Client: The target is a phage-related protein from Gammaproteobacteria, possibly a single domain of it, and its site mixes helix, strand and loop.

The target sequence is: MQIFCLAANNNESTPTSSSLCDFMQHISTKLASAIEKKFRAYQALNDIYTCNSLKILNPKIWGYKGTIYKLRVDSGKESARILFMRDKNKDIIVLHAFLKKTRKTPKKDADIAMQNFTAACNGAKLQSLFTE

The starting minibinder, 71 residues long, is: NEISEYVDKNEETISEETLKEFIIIYLIEAYSKGKISEEDFIEFLSAVILGIDADMEFYLELFDYLDGLLN

Predicted complex (target, then binder):
Amino acid sequence: MQIFCLAANNNESTPTSSSLCDFMQHISTKLASAIEKKFRAYQALNDIYTCNSLKILNPKIWGYKGTIYKLRVDSGKESARILFMRDKNKDIIVLHAFLKKTRKTPKKDADIAMQNFTAACNGAKLQSLFTE
Amino acid sequence: NEISEYVDKNEETISEETLKEFIIIYLIEAYSKGKISEEDFIEFLSAVILGIDADMEFYLELFDYLDGLLN
Repeated sequence: MQIFCLAANNNESTPTSSSLCDFMQHISTKLASAIEKKFRAYQALNDIYTCNSLKILNPKIWGYKGTIYKLRVDSGKESARILFMRDKNKDIIVLHAFLKKTRKTPKKDADIAMQNFTAACNGAKLQSLFTE
Repeated sequence: NEISEYVDKNEETISEETLKEFIIIYLIEAYSKGKISEEDFIEFLSAVILGIDADMEFYLELFDYLDGLLN
């Protein structure tokens, strides 16, 4: 199981992979480590279904076809949501991440994840999310 | 509409029980008006009644979806 995100586009004004990189750089080191530890656990188990903190972005409510997973990662007072999909090889593609500040998924964050979902399904370039 | 206004003003404090009651009212209305299919009606109603894969985040998101269809 590999962990990807969308690749940064050189000379593009669209910062989709840049916004995920910005998120990872601007959250606490503790939260960033907790996020990586969670995905490394998925790799080691080769399975994502062993955790009750995994939900979905409901496709009927949000108006898309497919499955976008919504992972909760808490560290201290911070709570992150990591929106990701699985490809045909069952590898993980992280689409978007944000700090949870309200009781529901913000429309802006769901829209970014769905745009990136479509891009990934249409063959957008990928890169490894973590080193190694 | 009174339901929409109440939920908007009380989004962070509304109880699960009250929100579920409003969702059921909205599901019946949306289905009767042809805004959702029978399949979607059964699926959402089952989730609310049985609590399958449902939490406050889901209930708020479902309510907003139905409110957008009806208002």

How do they meet?

Consultant: The site is largely basic. Target K60, K70, R81 and K104 pair with binder acids, target I61 meets hydrophobic side chains, and target R103 hydrogen-bonds to the backbone of a binder loop. All structures and binding outcomes here are computed, and none has been checked by experiment.

Client: The first step changes I to K at position 14 and L to A at position 60. What happens?

Consultant: Binder I14, in that loop, bonds to target R103 through its backbone, while L60 on helix 4 rests against target R103 and K104. Predicted affinity falls. K14 has no lasting contact, A60 only grazes the target, and binder E11 loses its hold on R103 and K104. Alanine may be too small to support this patch, though either mutation could be responsible.

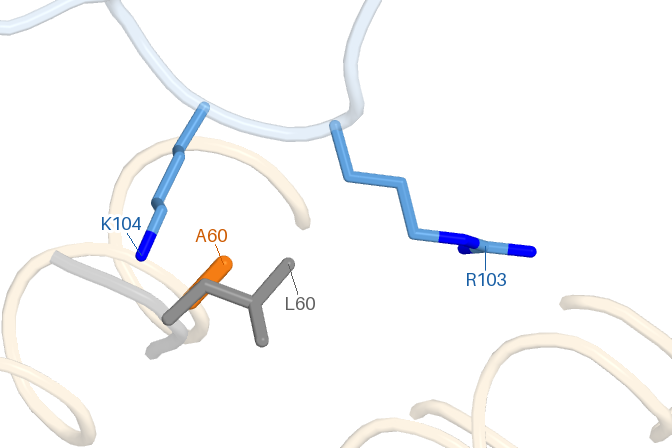
L to A at position 60 is shown beside target R103 and K104, with the old side chain gray, the new one orange and target residues blue. These views use one predicted model apiece and draw its polar contacts as dashes; the text counts only contacts that most of the models share.

Client: What about E to G at position 12 with E to Q at position 39?

Consultant: Binder loop residue E12 lies against target R103 and bonds to it through the backbone; E39 on helix 3 skims target K60. Predicted affinity is about the same, so the starting design remains the current lead. G12 keeps the backbone bond and Q39 makes no stable contact, suggesting that neither glutamate side chain adds much.

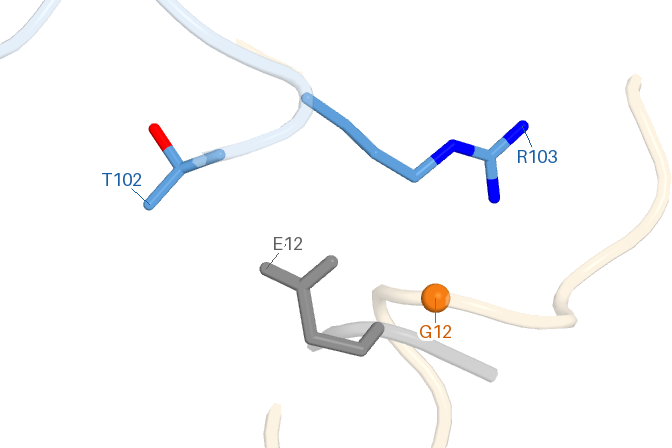
E to G at position 12 is shown with target T102 and R103.

Client: And T to A at position 13 with M to E at position 56?

Consultant: Both binder residues, in the loop and helix 4 respectively, only brush target R103. The predicted effect is neutral. A13 stays marginal, E56 forms a salt bridge with R103, and binder D55 meets target K55. These added contacts bring no evident benefit.

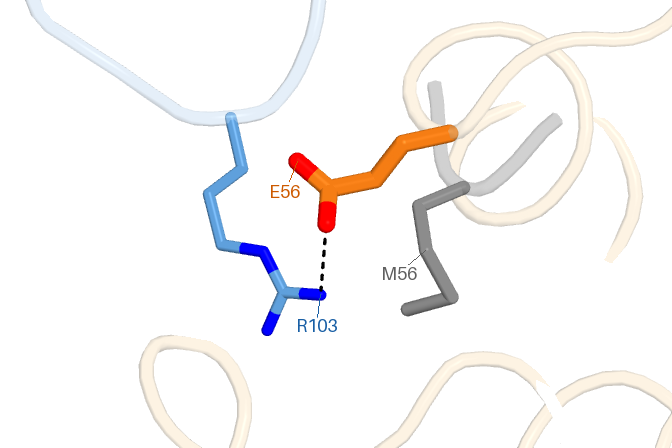
M to E at position 56 is shown with target R103.

Client: What does E to Q at position 57 do?

Consultant: Binder E57, on helix 4, forms salt bridges with target K70 and R81, touches K104 and hydrogen-bonds to T105. The variant is predicted to bind more weakly. Q57 hydrogen-bonds to K70 and T105 and still touches K104, but the salt bridges vanish, and binder L60 leaves K104. Since glutamine is nearly the same size, the missing charge is the likely cause.

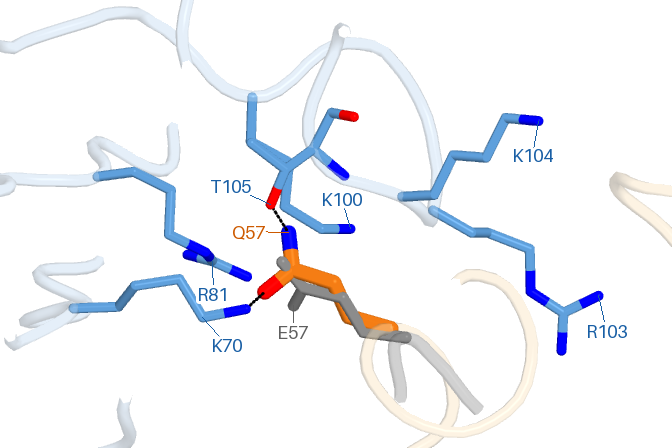
E to Q at position 57 is shown among target K70, R81, K100, R103, K104 and T105.

Client: How about K to E at position 9 and E to I at position 11?

Consultant: Binder K9, on helix 1, has no regular partner. Loop residue E11 has a backbone bond to target R103 and a salt bridge with K104. Predicted affinity is lower. The binder shifts: I11 lies against R103, E9 stays unengaged, and positions 11, 12 and 14 lose their backbone bonds. New links from binder D8 to R103 and binder E61 to target N58 apparently do not compensate.

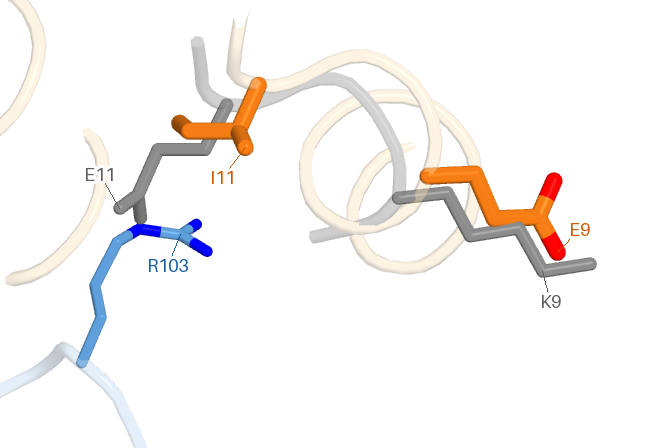
E to I at position 11 and K to E at position 9 are shown with target R103, the old binder overlaid on the new pose.

Client: The next step is E to H at position 61 with Y to L at position 65.

Consultant: Both sit on helix 4. Binder E61 touches target W62, pairs with K70 and hydrogen-bonds to T105, while binder Y65 covers target I61. The predicted effect is strongly negative. No reliable binding arrangement emerges, so the new contacts are unknown; losing the acid, the aromatic ring or both may be to blame.

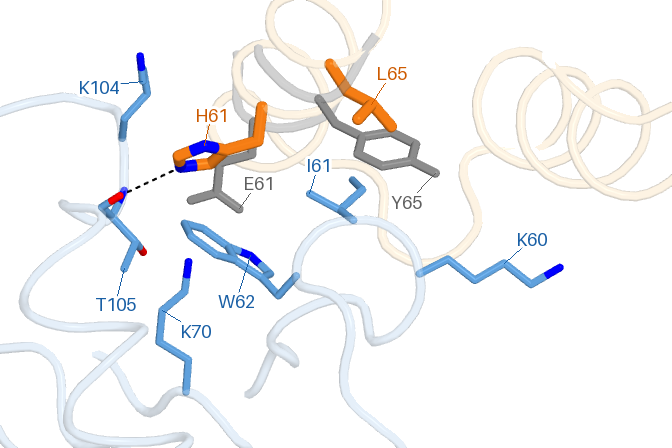
E to H at position 61 and Y to L at position 65 are shown with target I61, W62, K70 and T105.

Client: What follows from E to R at position 12 and L to R at position 60?

Consultant: Binder E12 and L60 both contact target R103, and L60 also meets K104. This is expected to be a weaker binder. Neither arginine finds a steady partner, the pose moves, and binder E11 loses R103 and K104. Repulsion from this basic target loop is a plausible explanation.

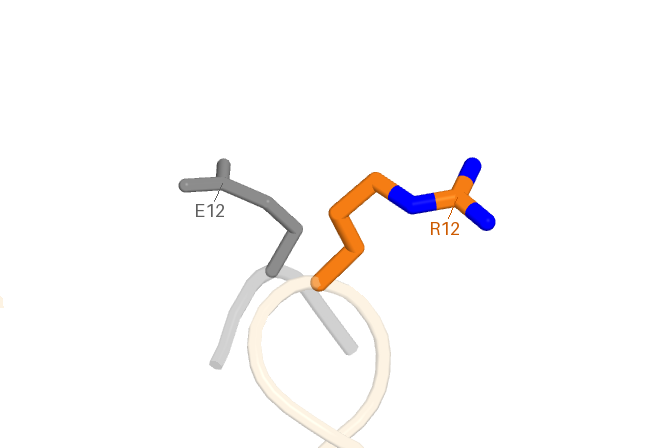
E to R at position 12 is shown with the old binder overlaid on the new pose and no target residue near enough to draw.

Client: And E to M at position 12 with L to F at position 62?

Consultant: Binder E12 engages target R103, and L62 on helix 4 sits against target I61. Predicted affinity falls sharply, leaving no trustworthy pose. Since position 12 tolerates glycine, crowding by phenylalanine is a reasonable suspicion, but the pair cannot be separated.

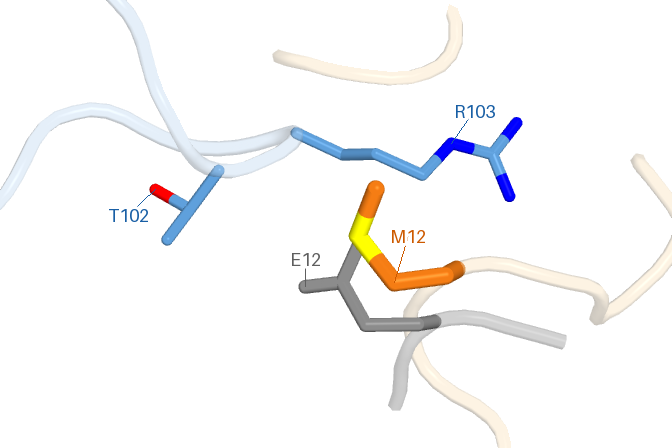
E to M at position 12 is shown with target T102 and R103.

Client: What about E to D at position 61 alone?

Consultant: Binder E61 reaches target W62, K70 and T105. Predicted affinity rises, and this becomes the current lead. D61 gives up the K70 salt bridge but keeps W62 and its hydrogen bonds to T105, now also packing against T105. Binder E12 gains contacts with target T102 and R103, while binder E57 loses K104 and T105. The shorter acid may fit better against this target loop.

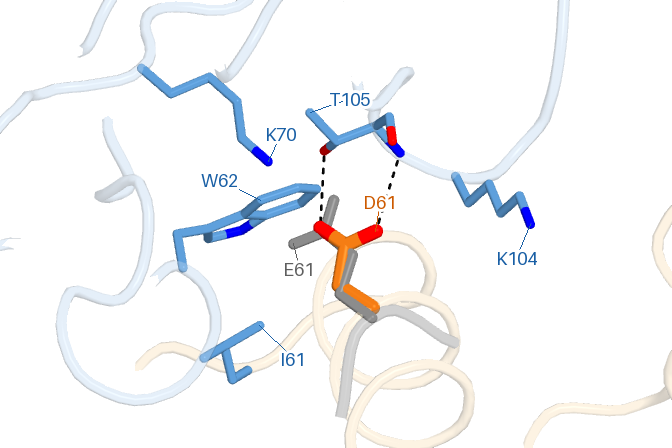
E to D at position 61 is shown with target I61, W62, K70, K104 and T105.

Client: On that design, what do E to Y at position 11 and E to N at position 43 do?

Consultant: Binder E11 holds target R103 and K104, and E43 on helix 3 forms a salt bridge with target K60. Predicted affinity is much lower. In a shifted pose, Y11 leans on R103, N43 loses K60, and binder E12 loses T102 and R103. Disturbing two separate anchors probably explains the size of the drop.

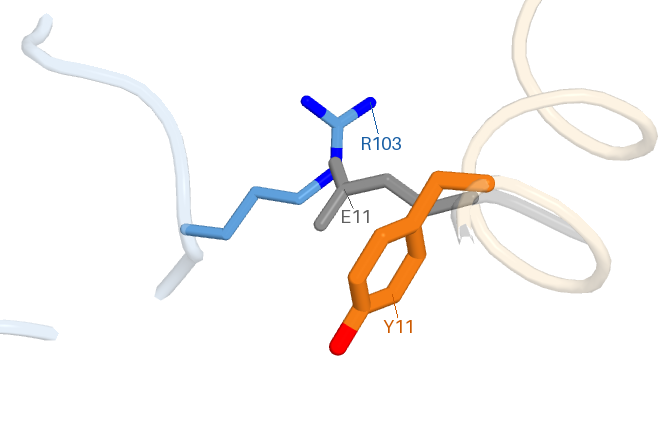
E to Y at position 11 is shown with target R103, the old binder overlaid on the new pose.

Client: How about D to L at position 53 with D to E at position 55?

Consultant: These binder loop residues face target K55, with D53 grazing it and D55 resting against it. The variant is predicted to bind far more weakly. It has no dependable placement, and those modest contacts do not explain so large a loss.

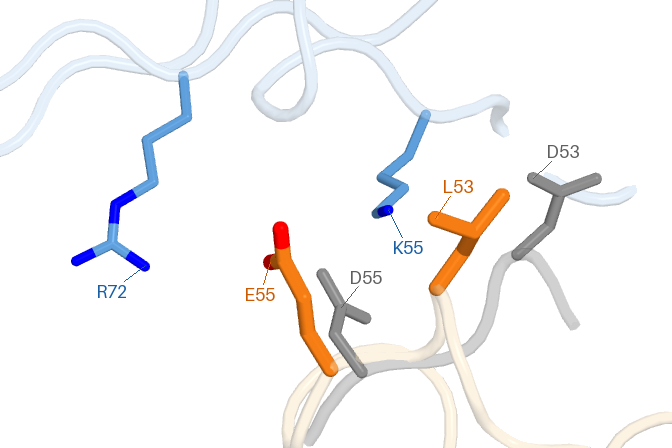
D to L at position 53 and D to E at position 55 are shown with target K55 and R72, the variant overlaid on the earlier pose.

Client: And E to R at position 43?

Consultant: Binder E43 pairs with target K60. The predicted effect is strongly negative. R43 only hydrogen-bonds to the K60 backbone, the binder shifts, and its E11 loses target R103 and K104. This lone mutation suggests that an acid facing K60 helps set the whole pose.

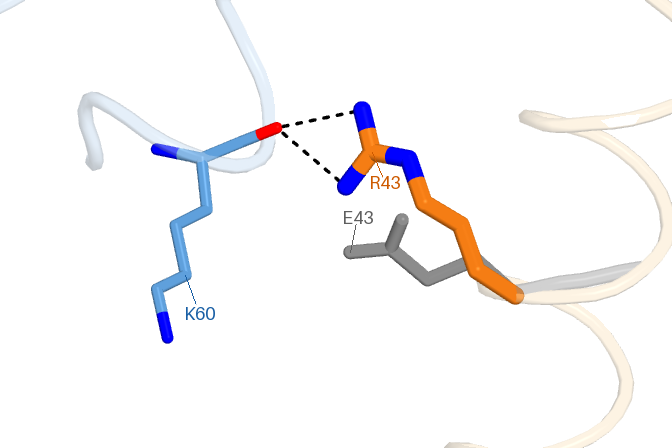
E to R at position 43 is shown with target K60, the old binder overlaid on the new pose.

Client: The next step combines E to I at position 11 with L to F at position 60.

Consultant: Binder E11 and L60 both contact target R103 and K104. The design is predicted to bind more tightly and becomes the current lead, retaining D61. I11 loses the salt bridge but keeps the R103 backbone bond and K104 packing, and F60 lies against both residues. Binder E12 and D61 shed some contacts. Hydrophobic groups may suit the long carbon stems of arginine and lysine. Still, I11 also appears in an earlier setback, so its value may depend on accompanying mutations.

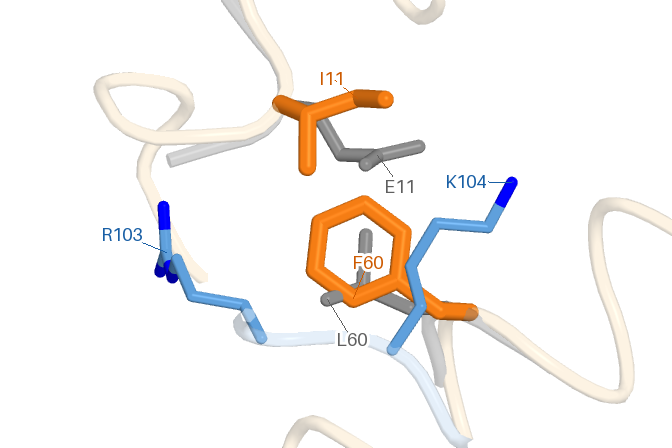
E to I at position 11 and L to F at position 60 are shown with target R103 and K104.

Client: What does S to T at position 46 do?

Consultant: Binder S46, on helix 3, has no persistent target contact. Predicted affinity is essentially unchanged, and the current lead stays. T46 is equally unengaged, which probably explains why.

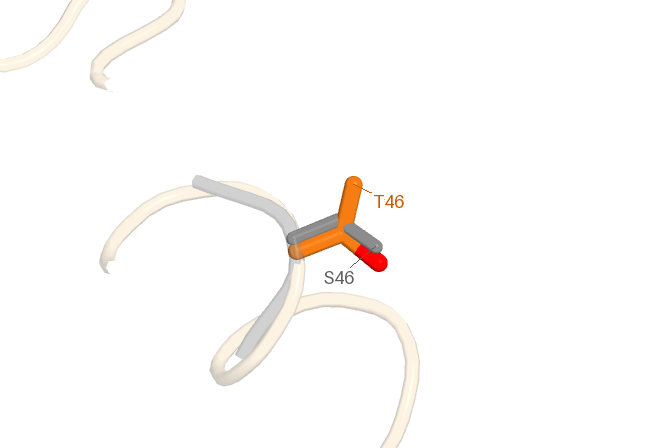
S to T at position 46 is shown with no target residue near enough to draw.

Client: And D to T at position 53 with L to A at position 62?

Consultant: Binder D53 skims target K55, and binder L62 presses against target I61. This is expected to be a weaker binder. T53 still skims K55, but A62 hardly reaches I61, so lost hydrophobic packing is the likelier cause.

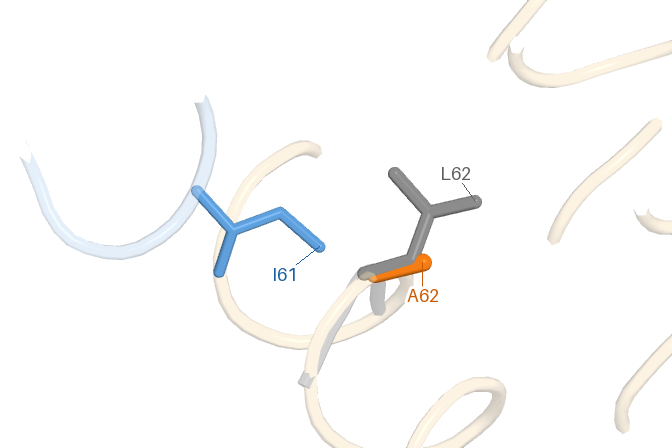
L to A at position 62 is shown with target I61.

Client: What about F to Y at position 58 and L to K at position 69?

Consultant: Binder F58, on helix 4, contacts target I61, while L69 in the tail has no steady partner. Predicted affinity is higher, making this the current lead. Y58 keeps I61 and K69 brushes target K107. Binder L70 now meets target W62, binder E12 regains a bond to the R103 backbone, and binder D61 leaves I61. Better tail packing may contribute, though neither mutation can take sole credit.

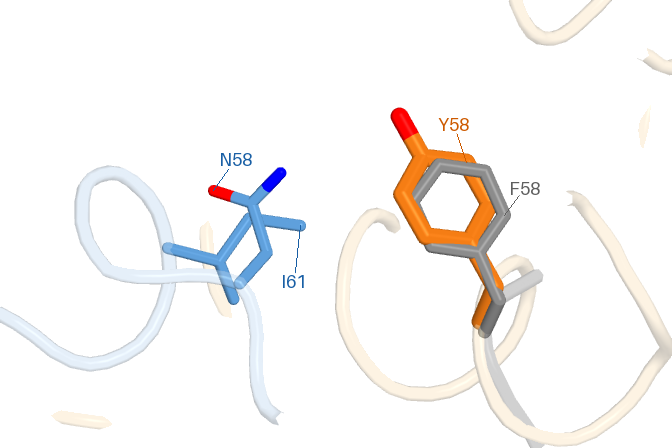
F to Y at position 58 is shown with target N58 and I61.

Client: Which design is best overall?

Consultant: That one, carrying I11, Y58, F60, D61 and K69, is expected to be a much stronger binder than the start. Its sequence is: NEISEYVDKNIETISEETLKEFIIIYLIEAYSKGKISEEDFIEFLSAVILGIDADMEYYFDLFDYLDGKLN

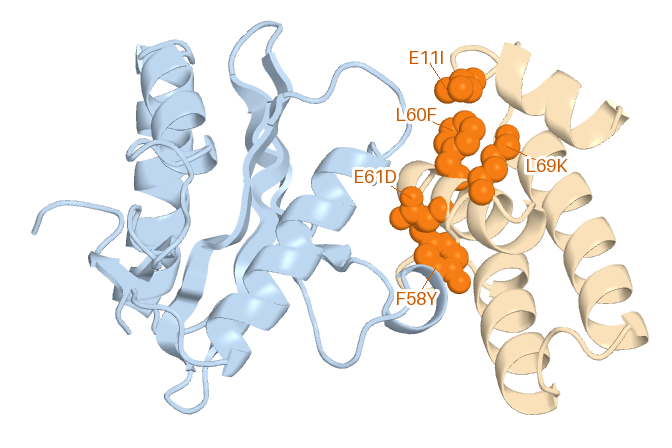
The whole final complex is shown with the target pale blue, the binder pale orange and side chains that differ from the start as orange spheres.

Client: So what does this target want from a binder?

Consultant: The predictions favor acids at binder positions 43 and 57, facing target K60 and the K70 and R81 pair, and the shorter aspartate at 61 beside target W62. Binder D40 and D64 add salt bridges but are untested. Around target I61, the favored design has aromatics at binder 44, 58 and 65 and leucine at 62. Along target R103 and K104, the predictions favor binder I11 together with F60, with the loop backbone at 11, 12 and 14 bonded to R103.

They argue against removing or reversing the anchoring charges. With less certainty, because those mutations come in pairs, they also disfavor arginines facing R103, alanine at 60, resizing L62, and changing D53 and D55 together.